# Minibinder mutations against a CGNR zinc finger protein

A tryptophan in a helix, next to a valine and a turn away from a pair of alanines, marks the site of interest on the target, a CGNR zinc finger domain-containing protein from Actinomycetes. Every structure and effect described here rests on a computed prediction of the interface, not on measurement.

Target sequence: MIGEPLAVDLTNTRPLCPDGVHDLLENAADAGVWLAAQPDRIGVLGRGEANRLTERDVADLHDIRDAVNAALEPVRHGRRPPASALRALNDAQRAAPAIQEARWTRGAVTAAPVRSGTPGQRLAARFAEAAAELLSDPAVTTIRECYSEPCVMLFLPTNPRRRWCSAEICGNRARVARYYQRHKQR

Starting binder sequence: SELYKSFKKYEILLKRIFGKDDEEAFEISKEELEKEYKKTKNVEDLRNFFLKLVEEYLEYKKSQ

The binder has 64 residues and three helices. On helix 1, K9 forms salt bridges with target E26 and D30, while I12 lies against target P15, C17, H22 and C151. Binder Y10, R47, F50 and L51 gather around target V33, the neighbor of that tryptophan, W34. All mutations are in the binder, and each mutant is compared with the parent, the best design up to that point.

1. L51->I, on helix 3, is predicted to impair binding. Both isomers rest on target V33, but the binder shifts, taking its I17 off target I2 and bringing its Y57 and Q64 to target Y179 and R175. The unchanged local contact does not explain the loss, and the starting design remains the parent.

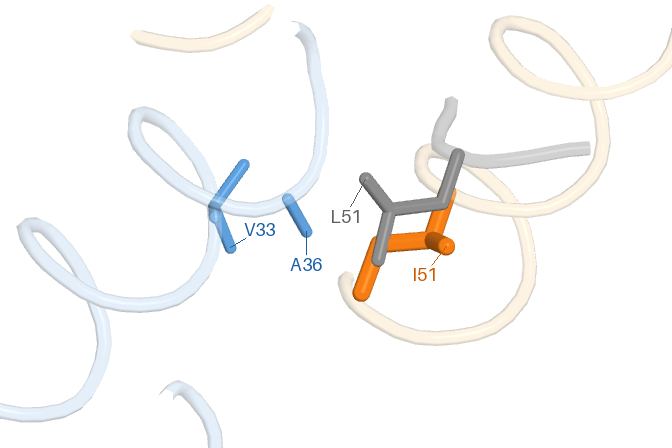
L51->I beside target V33 and A36, with the old side chain in gray, the new one in orange and target residues in blue. These views use one predicted model apiece and draw its polar contacts as dashes; the text follows the consensus of the predictions, so the two can differ.

2. D21->E on helix 1 and K52->S on helix 3 are predicted to be tolerated, with no real gain. The longer acid trades a marginal contact with target I169 for equally marginal ones with target A167 and E168. Position 52 has no lasting partner before or after. Helix 2 picks up target Y179 and Y180, to no net benefit, and neither mutation is kept.

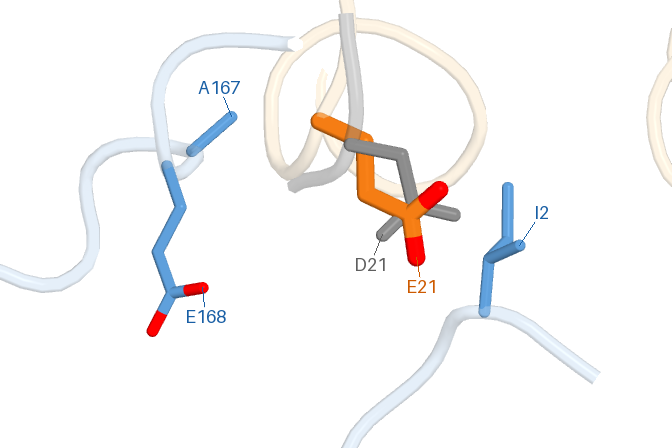
D21->E with target I2, A167 and E168.

3. With K8->I on helix 1 and L58->Y on helix 3, the mutant is a better predicted binder. Both old side chains only graze the target. Now I8 presses against target H22, and Y58 reaches target P39 and hydrogen bonds to the backbone of target A37. Isoleucine offers the histidine ring a nonpolar surface, and tyrosine adds reach and a hydroxyl. Either could be responsible, and both pass into the new parent.

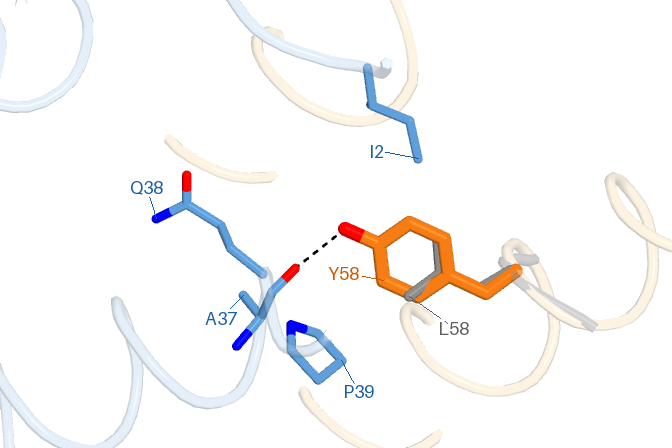
L58->Y with target I2, A37, Q38 and P39, the old binder overlaid on the new pose.

4. The combination of L13->I, K15->F, K20->R and E27->L outperforms the parent in silico. On helix 1, I13 settles against target W34, which leucine only brushed, and F15 finds target M153 and I169 where lysine had no stable contact. Position 20 loses its hydrogen bond to the backbone of target G3, and position 27 on helix 2 stays unengaged. Added hydrophobic burial is a plausible cause, though no mutation is isolated. All four are carried forward.

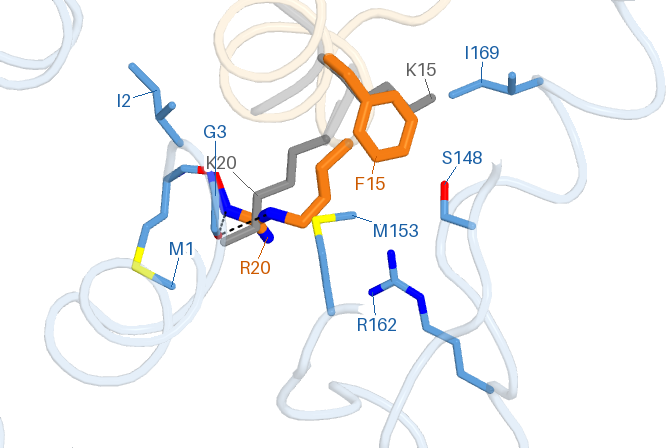
K20->R and K15->F with target G3, M153, R162 and I169, the old binder overlaid on the new pose.

5. K9->H together with I13->M is disfavored by the calculation. H9 hydrogen bonds to target H22 but gives up the lysine's salt bridges to target E26 and D30 and its bond to the backbone of target D23. M13 spreads over target L24, V33 and W34. Binder K5 takes over the salt bridges as the pose moves, so lost charge pairing may not be the whole explanation. The parent stands.

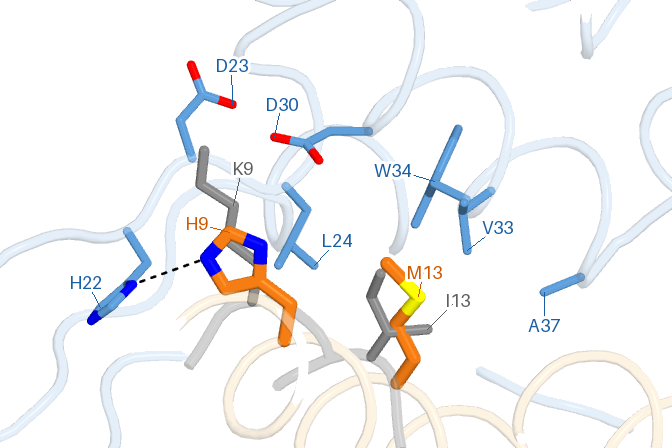
K9->H and I13->M among target H22, D23, L24, D30, V33 and W34.

6. Y58->K leaves predicted binding about the same. The tyrosine touches target I2 and bonds to the backbone of target A37, whereas the lysine bonds to the backbone of target A36 and Q38. This end of the target helix seems to accept either hydrogen bond donor. The parent keeps Y58.

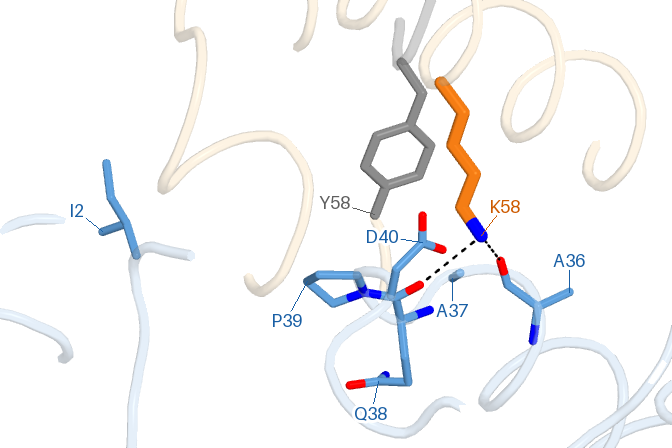
Y58->K near target I2, A36, A37 and Q38.

7. I13->W is predicted to be severely damaging. Isoleucine fits against target W34, but the mutant cannot be placed reliably on the target, so there are no new contacts to interpret. The indole may simply be too large for this spot. The mutation is dropped.

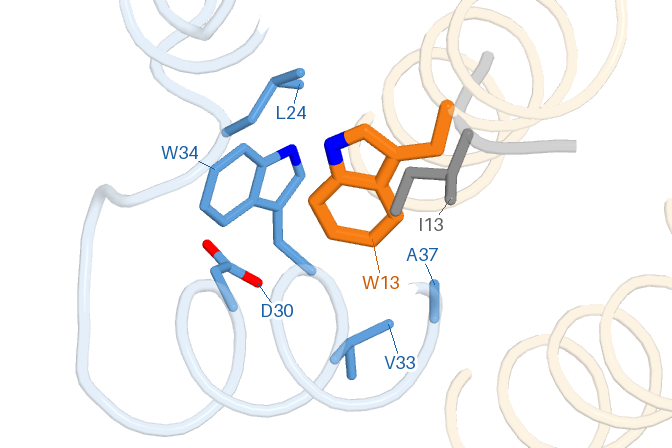
I13->W with target L24, D30, V33, W34 and A37.

8. R16->Q, on helix 1, is predicted to improve binding. Glutamine preserves the arginine's hydrogen bond to the backbone of target N12 and its contact with target M153, and adds a hydrogen bond to target W34. An amide oxygen can accept a bond from the indole NH, which an arginine side chain cannot, and this probably contributes. Binder R20 also moves onto target W164. This mutant becomes the parent.

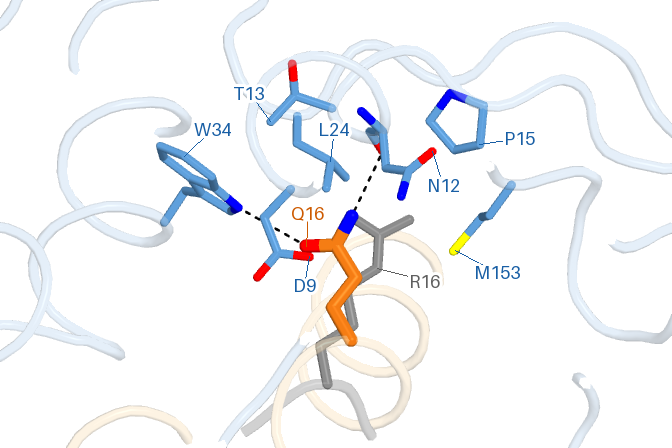
R16->Q with target D9, N12, W34 and M153.

9. The calculation is indifferent to I17->T, E24->D, E56->N and Y57->V taken together. On helix 1, T17 still touches target I2 but loses target A37 and the backbone hydrogen bond to target G3, which binder D21 now engages. On helix 2, the shorter D24 lets go of target R175 and Y179, and on helix 3, N56 and V57 have no lasting contacts. The losses appear minor or compensated, and the parent is unchanged.

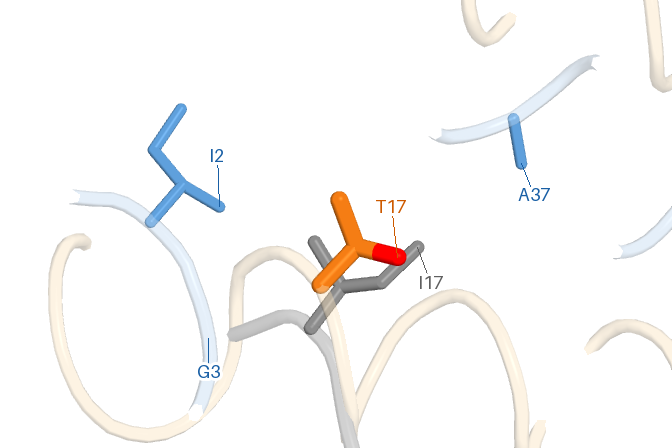
I17->T beside target I2, G3 and A37.

10. I28->K, on helix 2, is predicted to be advantageous. Isoleucine lies against target V176, Y179 and Y180, while lysine holds on to nothing, so the local contacts do not explain the gain. The binder repositions, bringing its I8 to target R173 and moving its F15 from target P150 and M153 to C165 and I169. Removing a competing hydrophobic contact may let helix 1 seat better. K28 joins the parent.

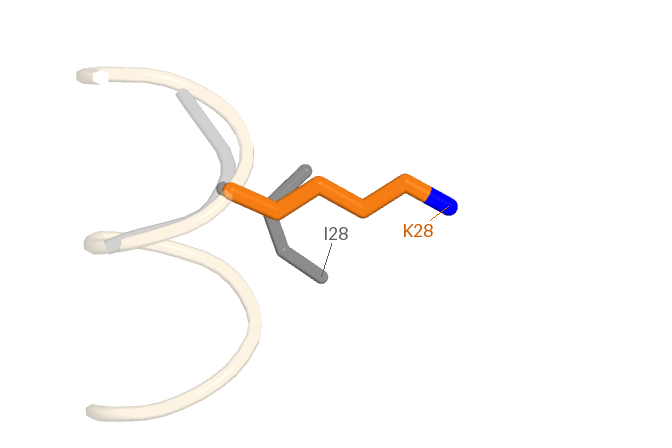
I28->K, the old binder overlaid on the new pose, with no target residue near enough to draw.

11. Y4->F, early in helix 1, gives a poorer predicted binder. Tyrosine hydrogen bonds to target D19 and rests on target A177. Without the hydroxyl, the ring lies against target V176 and Y180 instead. The new nonpolar contacts apparently do not repay the loss of the polar anchor, and Y4 stays.

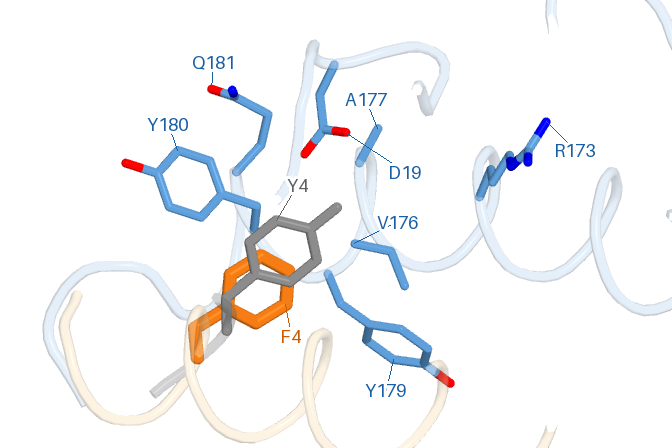
Y4->F with target D19, V176, A177 and Y180.

12. L51->Y performs on a par with the parent in silico. The leucine by now sits on target A36, and the larger ring covers both target V33 and A36. There seems to be room for an aromatic side chain here, but no reward for the added surface. L51 is retained.

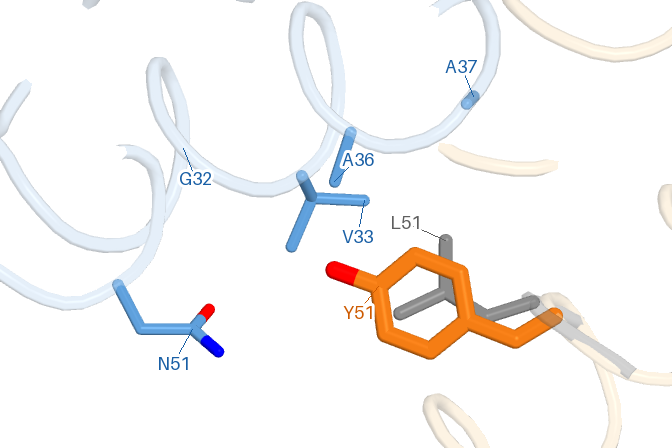
L51->Y near target G32, V33, A36 and A37.

13. I13->W, made this time in the parent carrying Q16 and K28, underperforms by a wide margin in silico. Tryptophan keeps the isoleucine's contacts with target L24 and W34 and adds target D30 and V33. However, binder I8 comes off target H22 and R173, and binder K9 loses its bond to the backbone of target D23. The bulky ring likely gains its contacts by prying the neighboring turn away. It is not adopted.

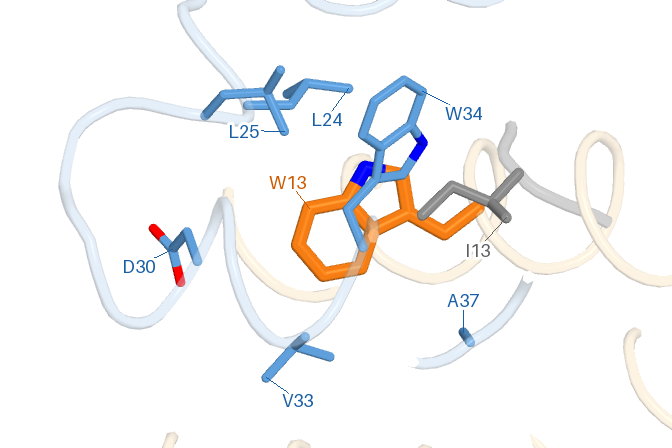
I13->W among target L24, L25, D30, V33 and W34.

14. E23->F and K38->Y, both on helix 2, are strongly disfavored by the calculation. F23 finds no regular partner where glutamate skimmed target W164. Y38 leaves the lysine's place on target Y180 and hydrogen bonds to target R175. In the altered pose, binder K9 no longer lies against target D30, nor binder F15 against target C165. Disturbance of helix 1 may be the cost, but it cannot be assigned to one mutation, and both are discarded.

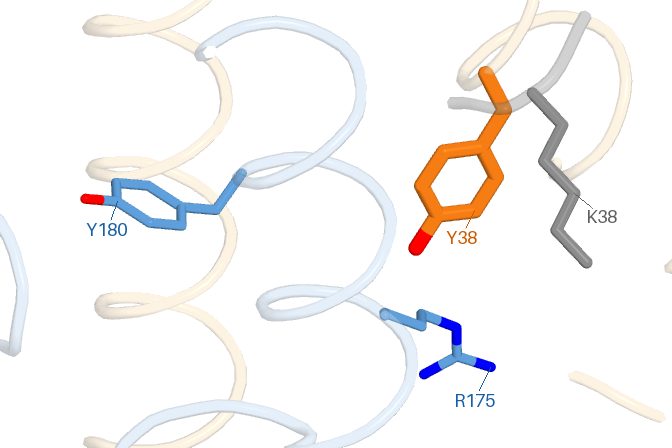
K38->Y with target R175 and Y180.

15. The mutant bearing S1->E, I13->M, R20->H and E23->I is a poorer predicted binder. E1 remains free, I23 makes only a glancing contact, and M13 adds target V33. The parent's R20 forms a salt bridge with target E4 and hydrogen bonds to target T158 and the backbone of target L156. H20 bonds to target E4 and stays on target W164 but loses the links to L156 and T158. The shorter reach is a reasonable suspect, as is the methionine shared with mutant 5. None of the four is kept.

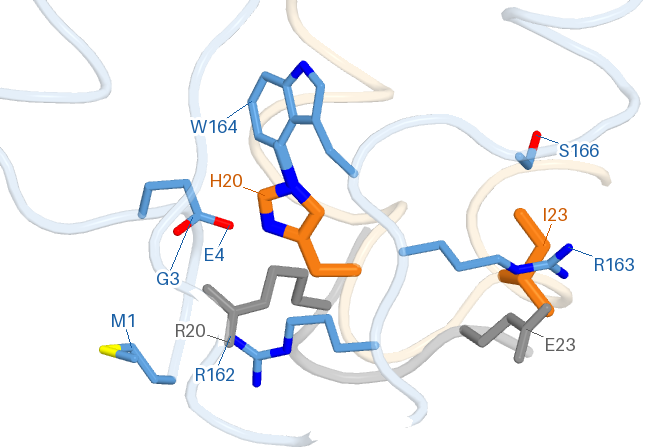
R20->H and E23->I with target E4, R162, W164 and S166.

16. I17->Q is predicted to be tolerated. The backbone hydrogen bond with target G3 survives, while nonpolar contacts with target I2 and A37 give way to hydrogen bonds with target D9 and R41 and a contact with target Q38. The new bonds may just offset the lost packing and the cost of taking an amide out of water. The parent keeps I17.

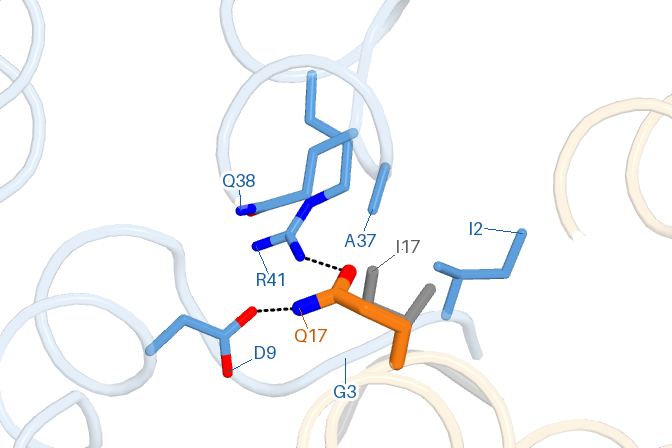
I17->Q with target I2, G3, D9, A37, Q38 and R41.

17. R20->W is predicted to be damaging. The indole lies on target G3 and E4, but the arginine's salt bridge to target E4, its hydrogen bonds to target L156 and T158, and its contact with target W164 all disappear. This single mutation suggests that the position needs a long, charged hydrogen bond donor more than bulk, which also fits mutant 15. R20 stays.

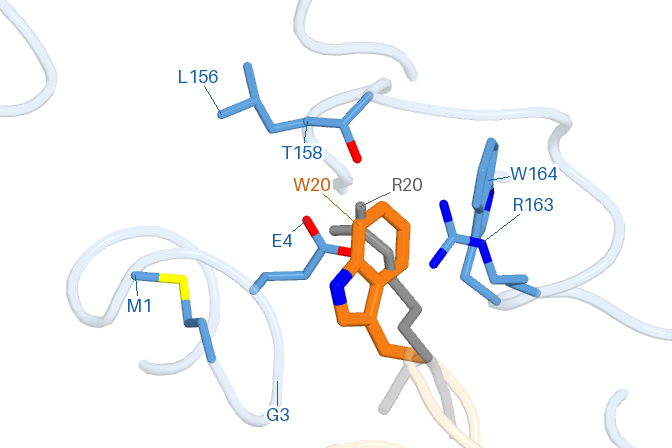
R20->W with target G3, E4, L156, T158 and W164.

18. Pairing I13->L with D21->E is predicted to impair binding greatly. Leucine touches target L24 but no longer target W34. Glutamate loses the aspartate's contacts with target M1 and I2, including a hydrogen bond to the M1 backbone. As the binder shifts, its Q16 also loses the bond to target W34. D21->E was tolerated in mutant 2, but the aspartate was hardly engaged then, so either mutation could be at fault here. The parent is retained.

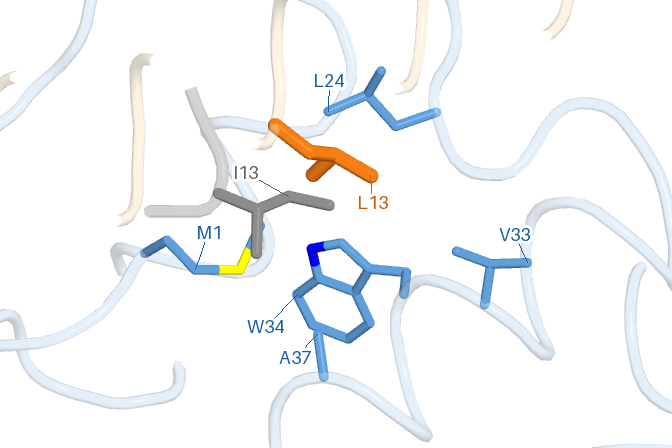
I13->L with target M1, L24, V33, W34 and A37.

The best design overall is mutant 10, a far better predicted binder than the start, with a confidently modelled interface. It carries K8->I, L13->I, K15->F, R16->Q, K20->R, E27->L, I28->K and L58->Y.

Final binder sequence: SELYKSFIKYEIILFQIFGRDDEEAFLKSKEELEKEYKKTKNVEDLRNFFLKLVEEYYEYKKSQ

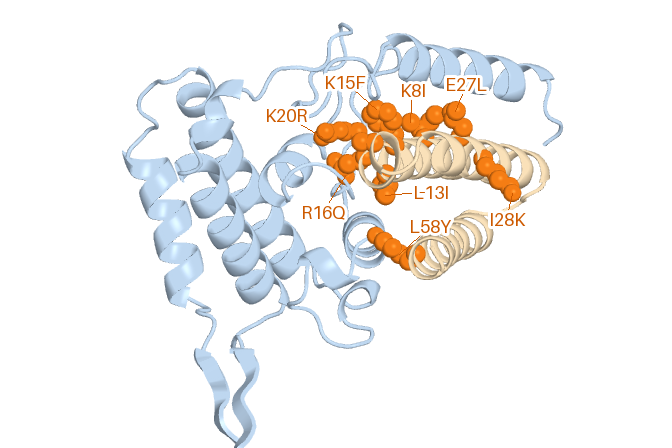
The final complex, with the target in pale blue, the binder in pale orange and side chains that differ from the start as orange spheres.

The predictions favor a binder whose first helix carries most of the interface. Around target W34, they favor a compact, branched isoleucine at position 13 and a hydrogen bonding glutamine at 16, which in the final model also bonds to the backbone of target D9. Hydrophobic side chains extend this face, with I8 on target H22 and R173, I12 on target P15, H22 and L24, and F15 on target W164, C165 and I169. Of these, I8, I13 and F15 arrived with other mutations, so their individual gains are uncertain.

Polar anchors hold both ends of that helix in the model. At one end, Y4 offers a hydroxyl to target D19, and K9 a positive charge to target E26 and D30. At the other, R20 links target E4 to L156 and T158, and the short D21 meets the target's amino terminus. Single mutations support Y4 and R20, while the case for K9 and D21 rests on paired changes.

Helix 3 covers target V33, A36 and A37 and allows some latitude, accepting leucine or tyrosine at 51 and tyrosine or lysine at 58, although isoleucine at 51 is disfavored in the starting design. Position 17 likewise takes isoleucine or glutamine. Helix 2 does well with light contact, its Y37 and K38 on target Y180 and lysine in place of isoleucine at 28.

The calculations argue most clearly against tryptophan at 13, and they also disfavor tryptophan at 20, loss of the hydroxyl at 4, and the aromatic pair at 23 and 38. Methionine or a return to leucine at 13 appears only in poorer predicted binders, always alongside other mutations. A side chain that touches more of this target is not necessarily an improvement, particularly if helix 1 loses its anchors in the process.